The target is F420-non-reducing hydrogenase iron-sulfur subunit D from Archaeoglobus profundus.

Target sequence: MSEEWEPNIVCIACNWCTYQAADMAGSLRYSYPPTVKVVRVPCSGRVEPEFIVEALTNGADGVIVGGCHLGDCHYKEGNYKALRRFKLLHKLLTELGIEPERVRLEWISGSEGLKFAEVMTEFDATIRKLGPFKFER

Starting antibody Fv, with heavy and light chains each numbered sequentially: VH: QVQLVQSGAEVKKPGASVKVSCKASGYTFSRSFIHWVRQAPGQGLEWMGRINPKRGRAYYAPRLQDRVTMTRDTSTSTVYMELSSLRSEDTAVYYCARFEGLDDEQTYWGQGTTVTVSS VL: DVVMTQSPLSLPVTLGQPASISCKSSQSLVRSFGILFLNWFQQRPGQSPRRLIYEGSNRDSGVPDRFSGSGSGTDFTLKISRVEAEDVGVYYCMQNYVLPYTFGQGTRLEIK

A model of the two together, with the target as the first chain:
Amino acid sequence: MSEEWEPNIVCIACNWCTYQAADMAGSLRYSYPPTVKVVRVPCSGRVEPEFIVEALTNGADGVIVGGCHLGDCHYKEGNYKALRRFKLLHKLLTELGIEPERVRLEWISGSEGLKFAEVMTEFDATIRKLGPFKFER
Amino acid sequence: QVQLVQSGAEVKKPGASVKVSCKASGYTFSRSFIHWVRQAPGQGLEWMGRINPKRGRAYYAPRLQDRVTMTRDTSTSTVYMELSSLRSEDTAVYYCARFEGLDDEQTYWGQGTTVTVSS
Amino acid sequence: DVVMTQSPLSLPVTLGQPASISCKSSQSLVRSFGILFLNWFQQRPGQSPRRLIYEGSNRDSGVPDRFSGSGSGTDFTLKISRVEAEDVGVYYCMQNYVLPYTFGQGTRLEIK
């Protein structure tokens, strides 16, 4: 392997929680992989499968979504509904031929900078095991 | 009715290869990964890898990745597992299985294929 | 690779009595949404395996309610509230948290 491939990992971070956790990780000097690109979004409150699929088709090798568990977000519908959407997403990824491990959903509050760093490190390792994503039409 | 029907028992010499087939029937061939799991006599289960039948892409357990190949034939709804450079410790029952699909409250397993490697 | 360690490896049980099988993982199998990436399989003598429990505590379709799974992080338990003759076999935990997927060594349940 003469040229080293590096994962392109997109972290979709809710402004209210997971983005603040990413900022806290930097401030507390918790190391996480430079392959993770944090993208701030308004607090959507839920995961949209189309957004995740679009990220993968536009060059991401892995996508991780950090969500809020606060009642102010779309996730105020409860843990059961969030879990059902997550399971549906994984079934849809399988039908599309996408390794389900390329997509991860995490509940990371703004105070959890260490958790942010640990999750991103683990996810980077997972994507390296899978290799580059190839979307074949 | 979902079924996974595997090819018959094989006897091989060390250094040879074996190719086990797993024919899916029912509705859902392209919608789920097919996993391969083996079990040596008197031993536990060992996960060998999985294949996406729609894309043909496979992930192999690192311990076996130099010797295992998984393929599929969509026209016959069949997946194949080929293990090369056989050794006596490869003597096992080889299973194909589906545990990740639209009906995630149930699993489907082939009947198993006994592969015996002896000199 | 995640190492899955079962105990006991052999479990003789009197018919009608409860049974408990332990499984430990070398790393946490839970994510923030509380999803537990742990499964329990049963293999009866001479048969293919079947899954009993997925996501730590959910029974597969057709699995009797005398089977229950529980656990946290790295410590997991399969319980059978009243062992029946048909429960004889080998039980495996399996993690599907990270690739490669890995099984425990198995626990052989026998009626004494």
């Amino acid at each position: 392997m003469s040229e080293e491939w590096e994962p392109n990992i997109v972290c979709i971070a809710c402004n209210w929680c997971t983005y603040q956790a990413a900022d806290m990780a930097g401030s507390l000097r918790y190391s996480y992989p430079p392959t993770v690109k944090v993208v701030r979004v308004p607090c959507s409150g839920r995961v949209e499968p189309e957004f995740i699929v679009e990220a993968l088709t536009n060059g991401a090798d892995g996508v991780i979504v950090g969500g809020c568990h606060l009642g102010d977000c779309h996730y105020k519908e409860g843990n059961y509904k969030a879990l059902r959407r997550f399971k549906l997403l994984h079934k849809l990824l399988t039908e599309l031929g996408i390794e389900p491990e390329r997509v991860r959903l995490e509940w990371i509050s703004g105070s959890e900078g260490l958790k942010f760093a640990e999750v991103m490190t683990e996810f980077d390792a997972t994507i390296r095991k899978l290799g580059p994503f190839k979307f074949e039409r | 009715q979902v079924q996974l029907v595997q090819s018959g028992a094989e006897v091989k010499k060390p250094g040879a290869s074996v190719k086990v087939s797993c024919k899916a029937s029912g509705y859902t061939f392209s919608r789920s990964f097919i996993h391969w799991v083996r079990q040596a006599p008197g031993q536990g289960l060992e996960w060998m890898g999985r294949i996406n039948p729609k894309r043909g892409r496979a992930y192999y357990a690192p311990r076996l990745q130099d010797r295992v190949t998984m393929t599929r034939d969509t026209s016959t709804s069949t997946v194949y597992m080929e293990l090369s450079s056989l050794r006596s410790e490869d003597t096992a029952v080889y299973y194909c299985a589906r545990f990740e699909g639209l009906d995630d409250e149930q699993t489907y397993w082939g009947q198993g294929t006994t592969v015996t490697v002896s000199s | 690779d995640v190492v899955m360690t079962q105990s006991p490896l052999s479990l003789p049980v009197t018919l009608g009595q409860p049974a408990s099988i332990s499984c430990k993982s070398s790393q946490s199998l839970v994510r923030s949404f509380g999803i537990l990436f742990l499964n329990w399989f049963q293999q009866r003598p001479g048969q293919s395996p079947r899954r009993l429990i997925y996501e730590g505590s959910n029974r597969d379709s057709g699995v009797p309610d005398r089977f229950s799974g529980s656990g946290s992080g790295t410590d997991f338990t399969l319980k059978i509230s009243r062992v029946e003759a048909e429960d004889v076999g080998v039980y495996y935990c399996m993690q599907n948290y990270v690739l490669p997927y890995t099984f425990g060594q198995g626990t052989r349940l026998e009626i004494k």

Every structure and every verdict on binding here comes from computation rather than measurement.

What does heavy p.Arg50Val/light p.Glu55Arg do to affinity, given that heavy Arg50 forms a salt bridge with target Glu101, and light Glu55 another with target Lys87? Predicted affinity falls sharply, and the starting antibody remains the working design. The mutant has no reliable binding pose. Two charge pairs are removed at once, and the new arginine may also repel the target's lysine.

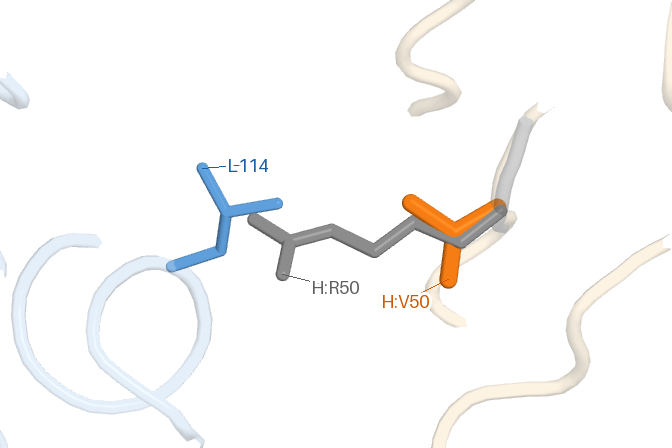
Heavy p.Arg50Val near target Leu114, with the old binder laid onto the new pose, the old side chain gray, the new one orange and the target blue. Here and below, any dashes link polar atoms that lie close in one sampled model; only those that persist from model to model count as bonds in the text.

Heavy Arg31 pairs with target Glu95, while light Arg31 rests against the like-charged target Arg104. Is heavy p.Arg31Lys/light p.Arg31Glu predicted to bind more strongly? No, it appears to bind far more weakly. Keeping one charge and relieving a repulsion sounds harmless, and with no trustworthy pose, the contacts cannot explain the loss.

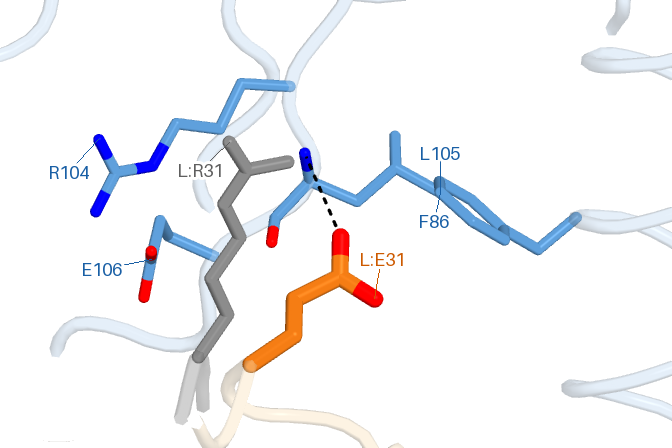
Light p.Arg31Glu with target Phe86, Arg104, Leu105 and Glu106.

Heavy Phe33 lies against target Thr94 and Pro100, and heavy Gly101 just grazes target Lys91. Would heavy p.Phe33Ala/p.Gly101Asp be worth keeping? No, predicted binding declines steeply, and no dependable complex emerges. The lost ring, the added charge or a less flexible loop could each be responsible.

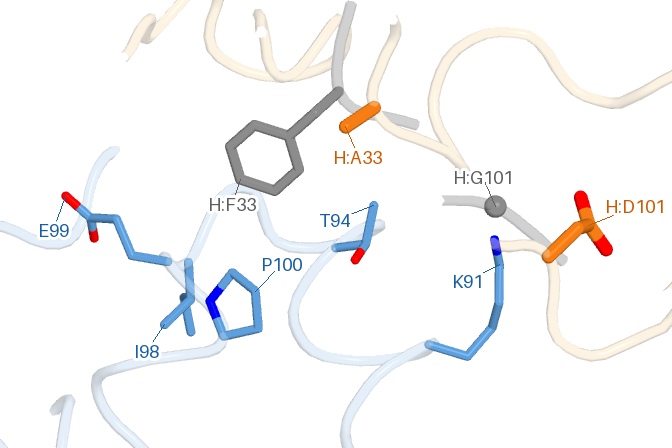
Heavy p.Phe33Ala/p.Gly101Asp with target Lys91, Thr94 and Pro100.

How does heavy p.Gly101Tyr/light p.Arg31Glu change affinity, replacing that same glycine near target Lys91 and the arginine against target Arg104? The prediction is that it lowers it. Heavy Tyr101 nestles against target His90, Pro100 and Glu101, but light Glu31 only brushes target Leu105, and heavy Arg57 loses its salt bridge to target Glu99. Both mutants carrying light Glu31 fare badly, which casts suspicion on it without isolating it.

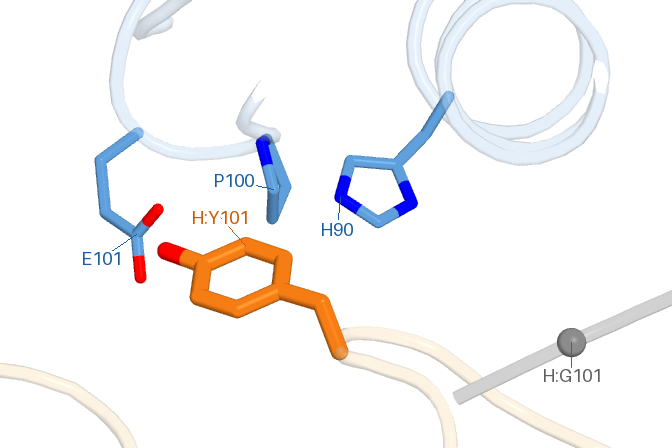
Heavy p.Gly101Tyr with target His90, Pro100 and Glu101, the old binder overlaid on the new pose.

Heavy Arg57 pairs with target Glu99 but sits near target Arg102, and light Val98 scarcely reaches target Glu122 and Lys129. What is the effect of heavy p.Arg57Gln/light p.Val98Trp? Predicted affinity increases slightly, and this mutant becomes the working design. Heavy Gln57 hydrogen-bonds to the backbone of target Leu130, while light Trp98 leans on target Glu122, which light Tyr97 lets go. Trading some contacts for others may be why the gain is small.

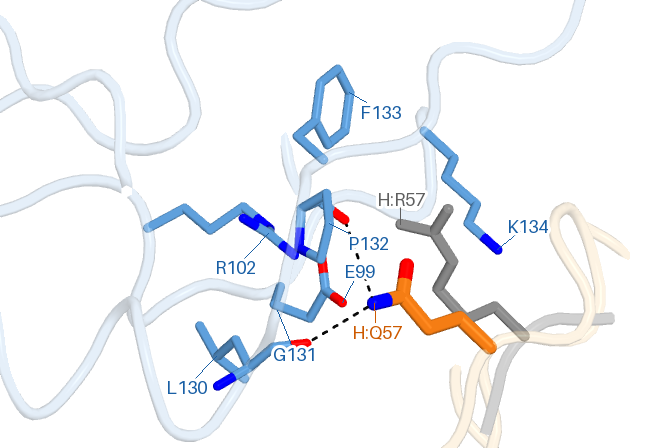
Heavy p.Arg57Gln with target Glu99, Arg102 and Leu130.

Heavy Leu102 now touches target Lys91, and light Phe33 sits among target Asn79, Ala82, Leu83, Leu105 and Trp107. Is heavy p.Leu102Thr/light p.Phe33Leu predicted to bind more strongly? No, it appears comparable and is not kept. Heavy Thr102 makes no lasting contact, but light Leu33 meets target Leu83, Phe86, Leu105 and Trp107, suggesting that this greasy patch does not insist on a ring.

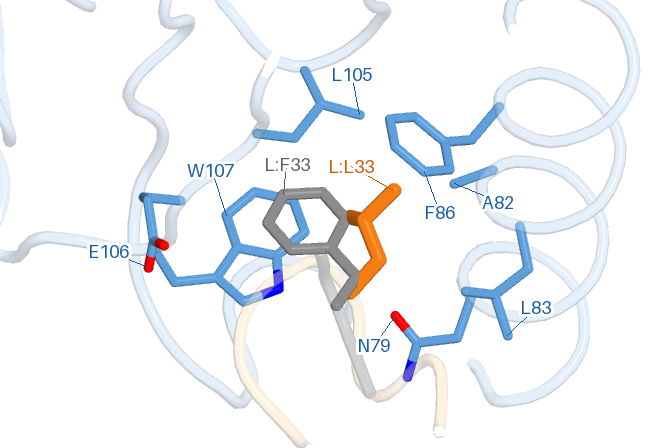
Light p.Phe33Leu with target Leu83, Phe86, Leu105 and Trp107.

Heavy Asn52 and Gln57 hydrogen-bond to the target backbone at Gly97 and Leu130, respectively. Would heavy p.Asn52Thr/p.Gln57Phe be worth adopting? Not especially; predicted binding barely changes. Heavy Thr52 hardly reaches target Gly97, while heavy Phe57 lies against target Glu99, Phe133 and Lys134. The new packing may offset the lost hydrogen bonds.

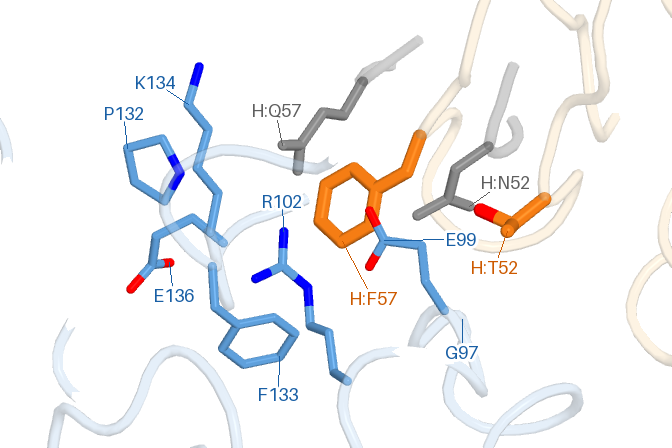
Heavy p.Asn52Thr/p.Gln57Phe with target Gly97, Glu99, Phe133 and Lys134.

Heavy Arg55 bonds to the backbone of target Gly97, pairs with target Glu99 and touches target Phe133; light Tyr101 hydrogen-bonds to target Glu101. How does heavy p.Arg55Ala/light p.Tyr101Asn change affinity? It is predicted to leave it about the same, so the working design stands. Light Asn101 has no stable partner, and heavy Ala55 touches target Gly97 and Arg137. The pose shifts, and new hydrogen bonds to the target backbone perhaps compensate.

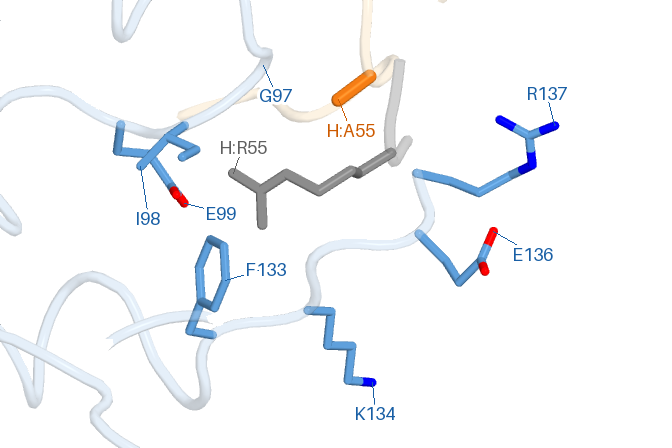
Heavy p.Arg55Ala with target Gly97, Glu99, Phe133 and Arg137.

What does light p.Phe33Met/p.Trp98Tyr do, replacing the rings that rest on the target's Leu105 and Trp107 patch and on its Glu122? Predicted affinity probably decreases, and neither mutation is kept. Light Met33 contacts target Phe86, Leu105 and Trp107, and light Tyr98 adds a hydrogen bond to target Glu122. These reasonable contacts offer no clear cause for a decline.

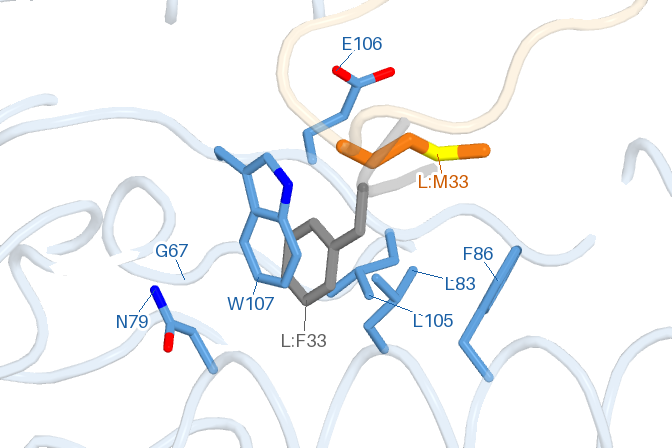
Light p.Phe33Met with target Phe86, Leu105 and Trp107.

Heavy Phe33 covers the target from Gly97 to Pro100. Light Leu99 touches target Glu101 and Leu130, and its backbone bonds to target Lys129. Is heavy p.Phe33Val/light p.Leu99Asn predicted to bind more strongly? No, it appears much weaker and finds no convincing pose. Shrinking one nonpolar side chain while making another polar may remove too much packing.

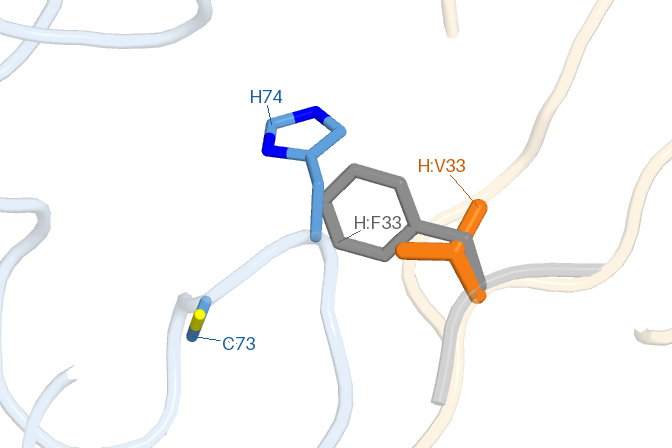
Heavy p.Phe33Val with target Cys73 and His74, the old binder overlaid on the new pose.

Heavy Arg50 and light Tyr101 both hold target Glu101, by a salt bridge and a hydrogen bond. Would heavy p.Arg50Leu/light p.Tyr101Arg be worth keeping? No, predicted binding declines severely, leaving the pose uncertain. Both mutants lacking heavy Arg50 lose heavily, so its salt bridge likely matters, and an arginine on the light chain seems no substitute.

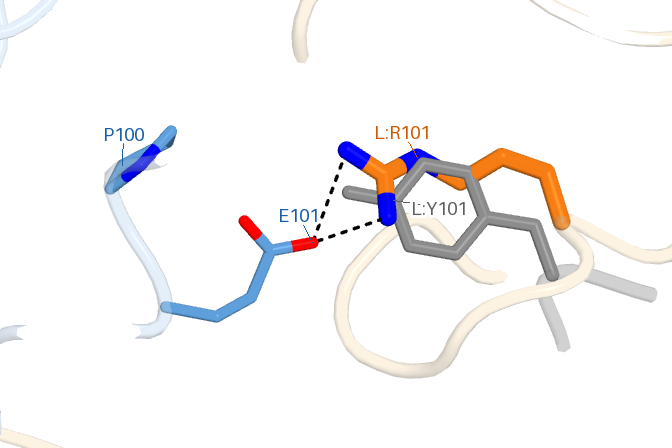
Light p.Tyr101Arg with target Pro100 and Glu101.

How does heavy p.Leu102Ile/light p.Phe33Leu change affinity, where the old leucine meets target Lys91 and the old ring fills the patch around target Leu105? Computed affinity stays about level, and the working design is unchanged. Heavy Ile102 touches target Glu95, while light Leu33 sits against target Leu83, Phe86 and Leu105. Both swaps preserve nonpolar character, which plausibly explains the tolerance.

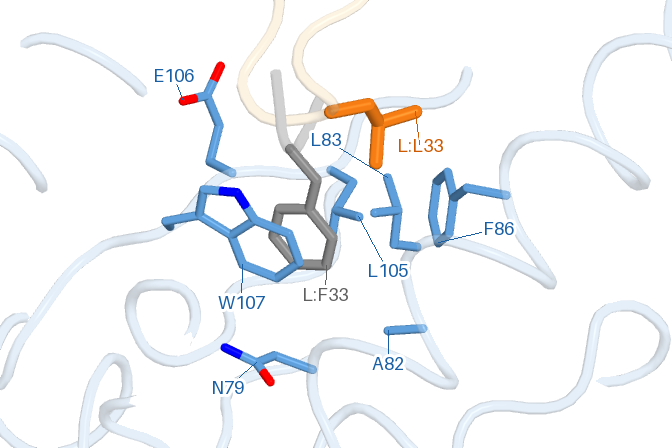
Light p.Phe33Leu with target Ala82, Leu83, Phe86 and Leu105.

With heavy Gln57 bonded to the backbone of target Leu130 and light Phe33 in that same patch, what is the effect of heavy p.Gln57His/light p.Phe33Asp? Predicted affinity decreases greatly, and no pose can be trusted. Burying a carboxylate among nonpolar residues is costly, so the aspartate is the likelier cause, though the histidine may contribute.

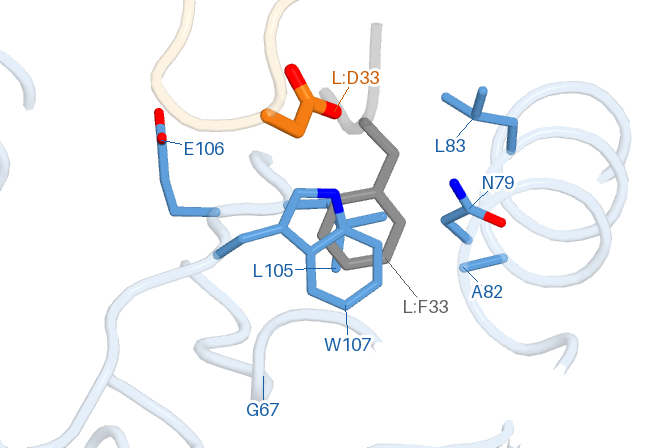
Light p.Phe33Asp with target Ala82, Leu83, Leu105 and Trp107.

Heavy Phe33 spans target Gly97 to Pro100, whereas light Ser32 only skims target Leu105. Is heavy p.Phe33Ser/light p.Ser32Met predicted to bind more strongly? No, it appears comparable and is set aside. In a shifted pose, heavy Ser33 grazes target Thr94, and light Met32 lies against target Phe86 and Arg104. The heavy-chain ring therefore seems dispensable in this setting, perhaps because the methionine supplies packing elsewhere.

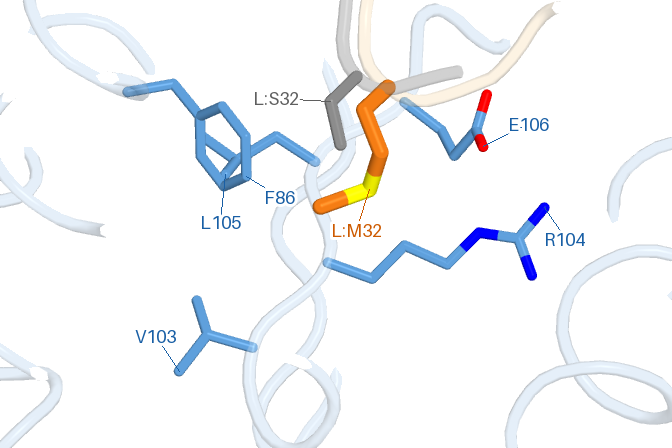
Light p.Ser32Met with target Phe86, Arg104 and Leu105.

Would heavy p.Asn52Asp/p.Gln57Leu be worth adopting, in place of the two amides that bond to the target backbone at Gly97 and Leu130? No, predicted binding drops a long way, with no credible pose. Neither new side chain ordinarily donates a hydrogen bond, and an aspartate may be unwelcome near backbone carbonyls and target Glu99. That could distinguish this pair from the tolerated threonine and phenylalanine.

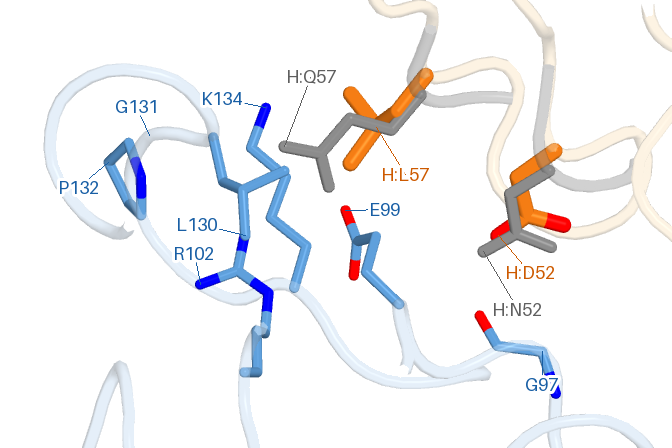
Heavy p.Asn52Asp/p.Gln57Leu with target Gly97, Glu99 and Leu130.

Heavy Arg55 engages target Gly97, Glu99 and Phe133, and light Trp98 rests on target Glu122. How does heavy p.Arg55His/light p.Trp98Lys change affinity? It is expected to lower it. Heavy His55 touches target Lys134, and light Lys98 gains a salt bridge to target Glu122, but light Leu99 loses its backbone bond to target Lys129. A positive charge may suit the target's glutamate while disturbing its nearby lysine.

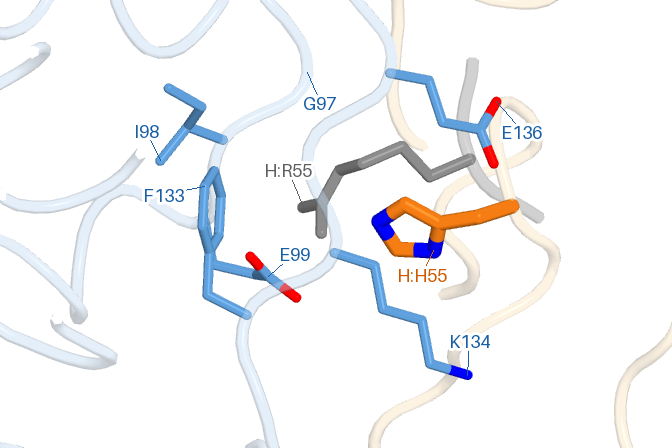
Heavy p.Arg55His with target Gly97, Glu99, Phe133 and Lys134.

Heavy Gln57 bonds to the backbone of target Leu130, while heavy Gly101 has no consistent contact. What does heavy p.Gln57Arg/p.Gly101Tyr do to affinity? Predicted affinity increases, and both mutations enter the working design. The restored heavy Arg57 bonds to the backbone of target Pro132, despite nearby target Arg102. Heavy Tyr101 covers target His90, Pro100 and Glu101, and heavy Leu102 now reaches target Phe86. Filling unused space plausibly helps, although the tyrosine is never tested alone and makes the same contacts in the poorer mutant with light Glu31.

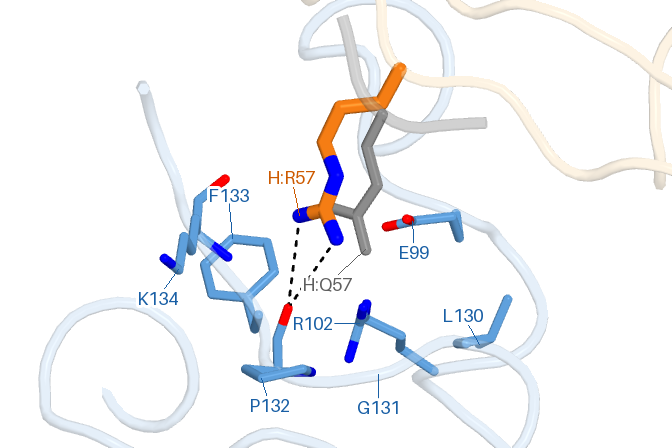
Heavy p.Gln57Arg with target Glu99, Arg102, Leu130 and Pro132.

Heavy Leu102 now lies against target Phe86, Lys87 and His90, and light Trp98 still touches target Glu122. Is heavy p.Leu102Ile/light p.Trp98Asp predicted to bind more strongly? Yes, it appears to, and it becomes the working design. Heavy Ile102 keeps target Phe86 and His90, light Asp98 forms a salt bridge with target Lys129, and light Ser32 gains a hydrogen bond to target Glu106. The new charge pair is an appealing explanation, but the isoleucine's share cannot be separated from it.

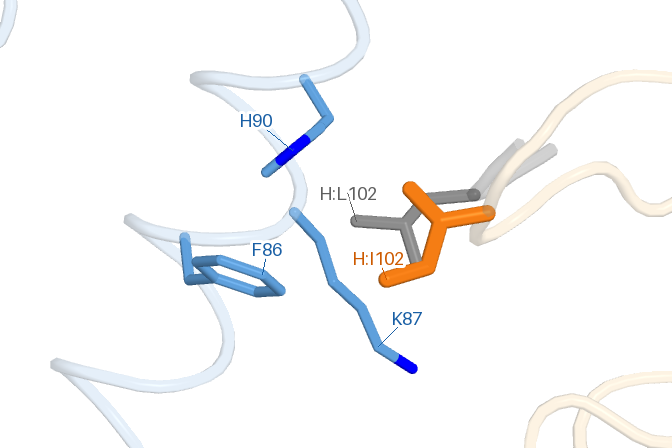
Heavy p.Leu102Ile with target Phe86, Lys87 and His90.

This last working design is the best of the series and is predicted to bind far better than the start. Since heavy position 57 returns to arginine, the net changes are heavy p.Gly101Tyr/p.Leu102Ile and light p.Val98Asp.

Final sequence: VH: QVQLVQSGAEVKKPGASVKVSCKASGYTFSRSFIHWVRQAPGQGLEWMGRINPKRGRAYYAPRLQDRVTMTRDTSTSTVYMELSSLRSEDTAVYYCARFEYIDDEQTYWGQGTTVTVSS VL: DVVMTQSPLSLPVTLGQPASISCKSSQSLVRSFGILFLNWFQQRPGQSPRRLIYEGSNRDSGVPDRFSGSGSGTDFTLKISRVEAEDVGVYYCMQNYDLPYTFGQGTRLEIK

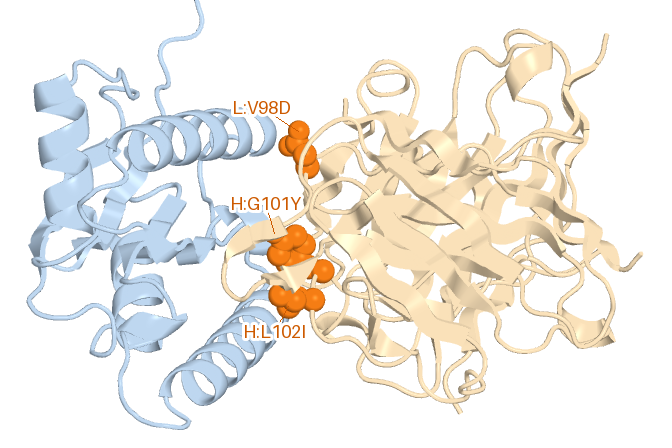
The whole final complex, with the target pale blue, the binder pale orange and the side chains that differ from the start as orange spheres.

So what does this target want from a binder? The predictions favor packing in two areas. One takes a tyrosine at heavy 101 against target His90, Pro100 and Glu101, beside a nonpolar heavy 102 against target Phe86 and His90. The other, around target Leu83, Leu105 and Trp107, takes phenylalanine or leucine at light 33, supported by light Ile35.

Around that packing, they favor matched charges, notably heavy Arg50 for target Glu101 and an aspartate at light 98 for target Lys129. The best design also keeps light Glu55 with target Lys87, heavy Arg31 with target Glu95 and heavy Arg57 with target Glu99. A neutral heavy Asn52 bonds to the backbone of target Gly97, and light Leu99 lies against target Leu130. Heavy 33, 55 and 57 tolerate change in some combinations.

The predictions argue against removing heavy Arg50, placing lysine at light 98, or putting an acid at light 33, heavy 52 or heavy 101. The same goes for glutamate at light 31, however inviting target Arg104 looks. Because every mutant carries two mutations, these preferences are inferences, and they are best supported in the combinations seen here.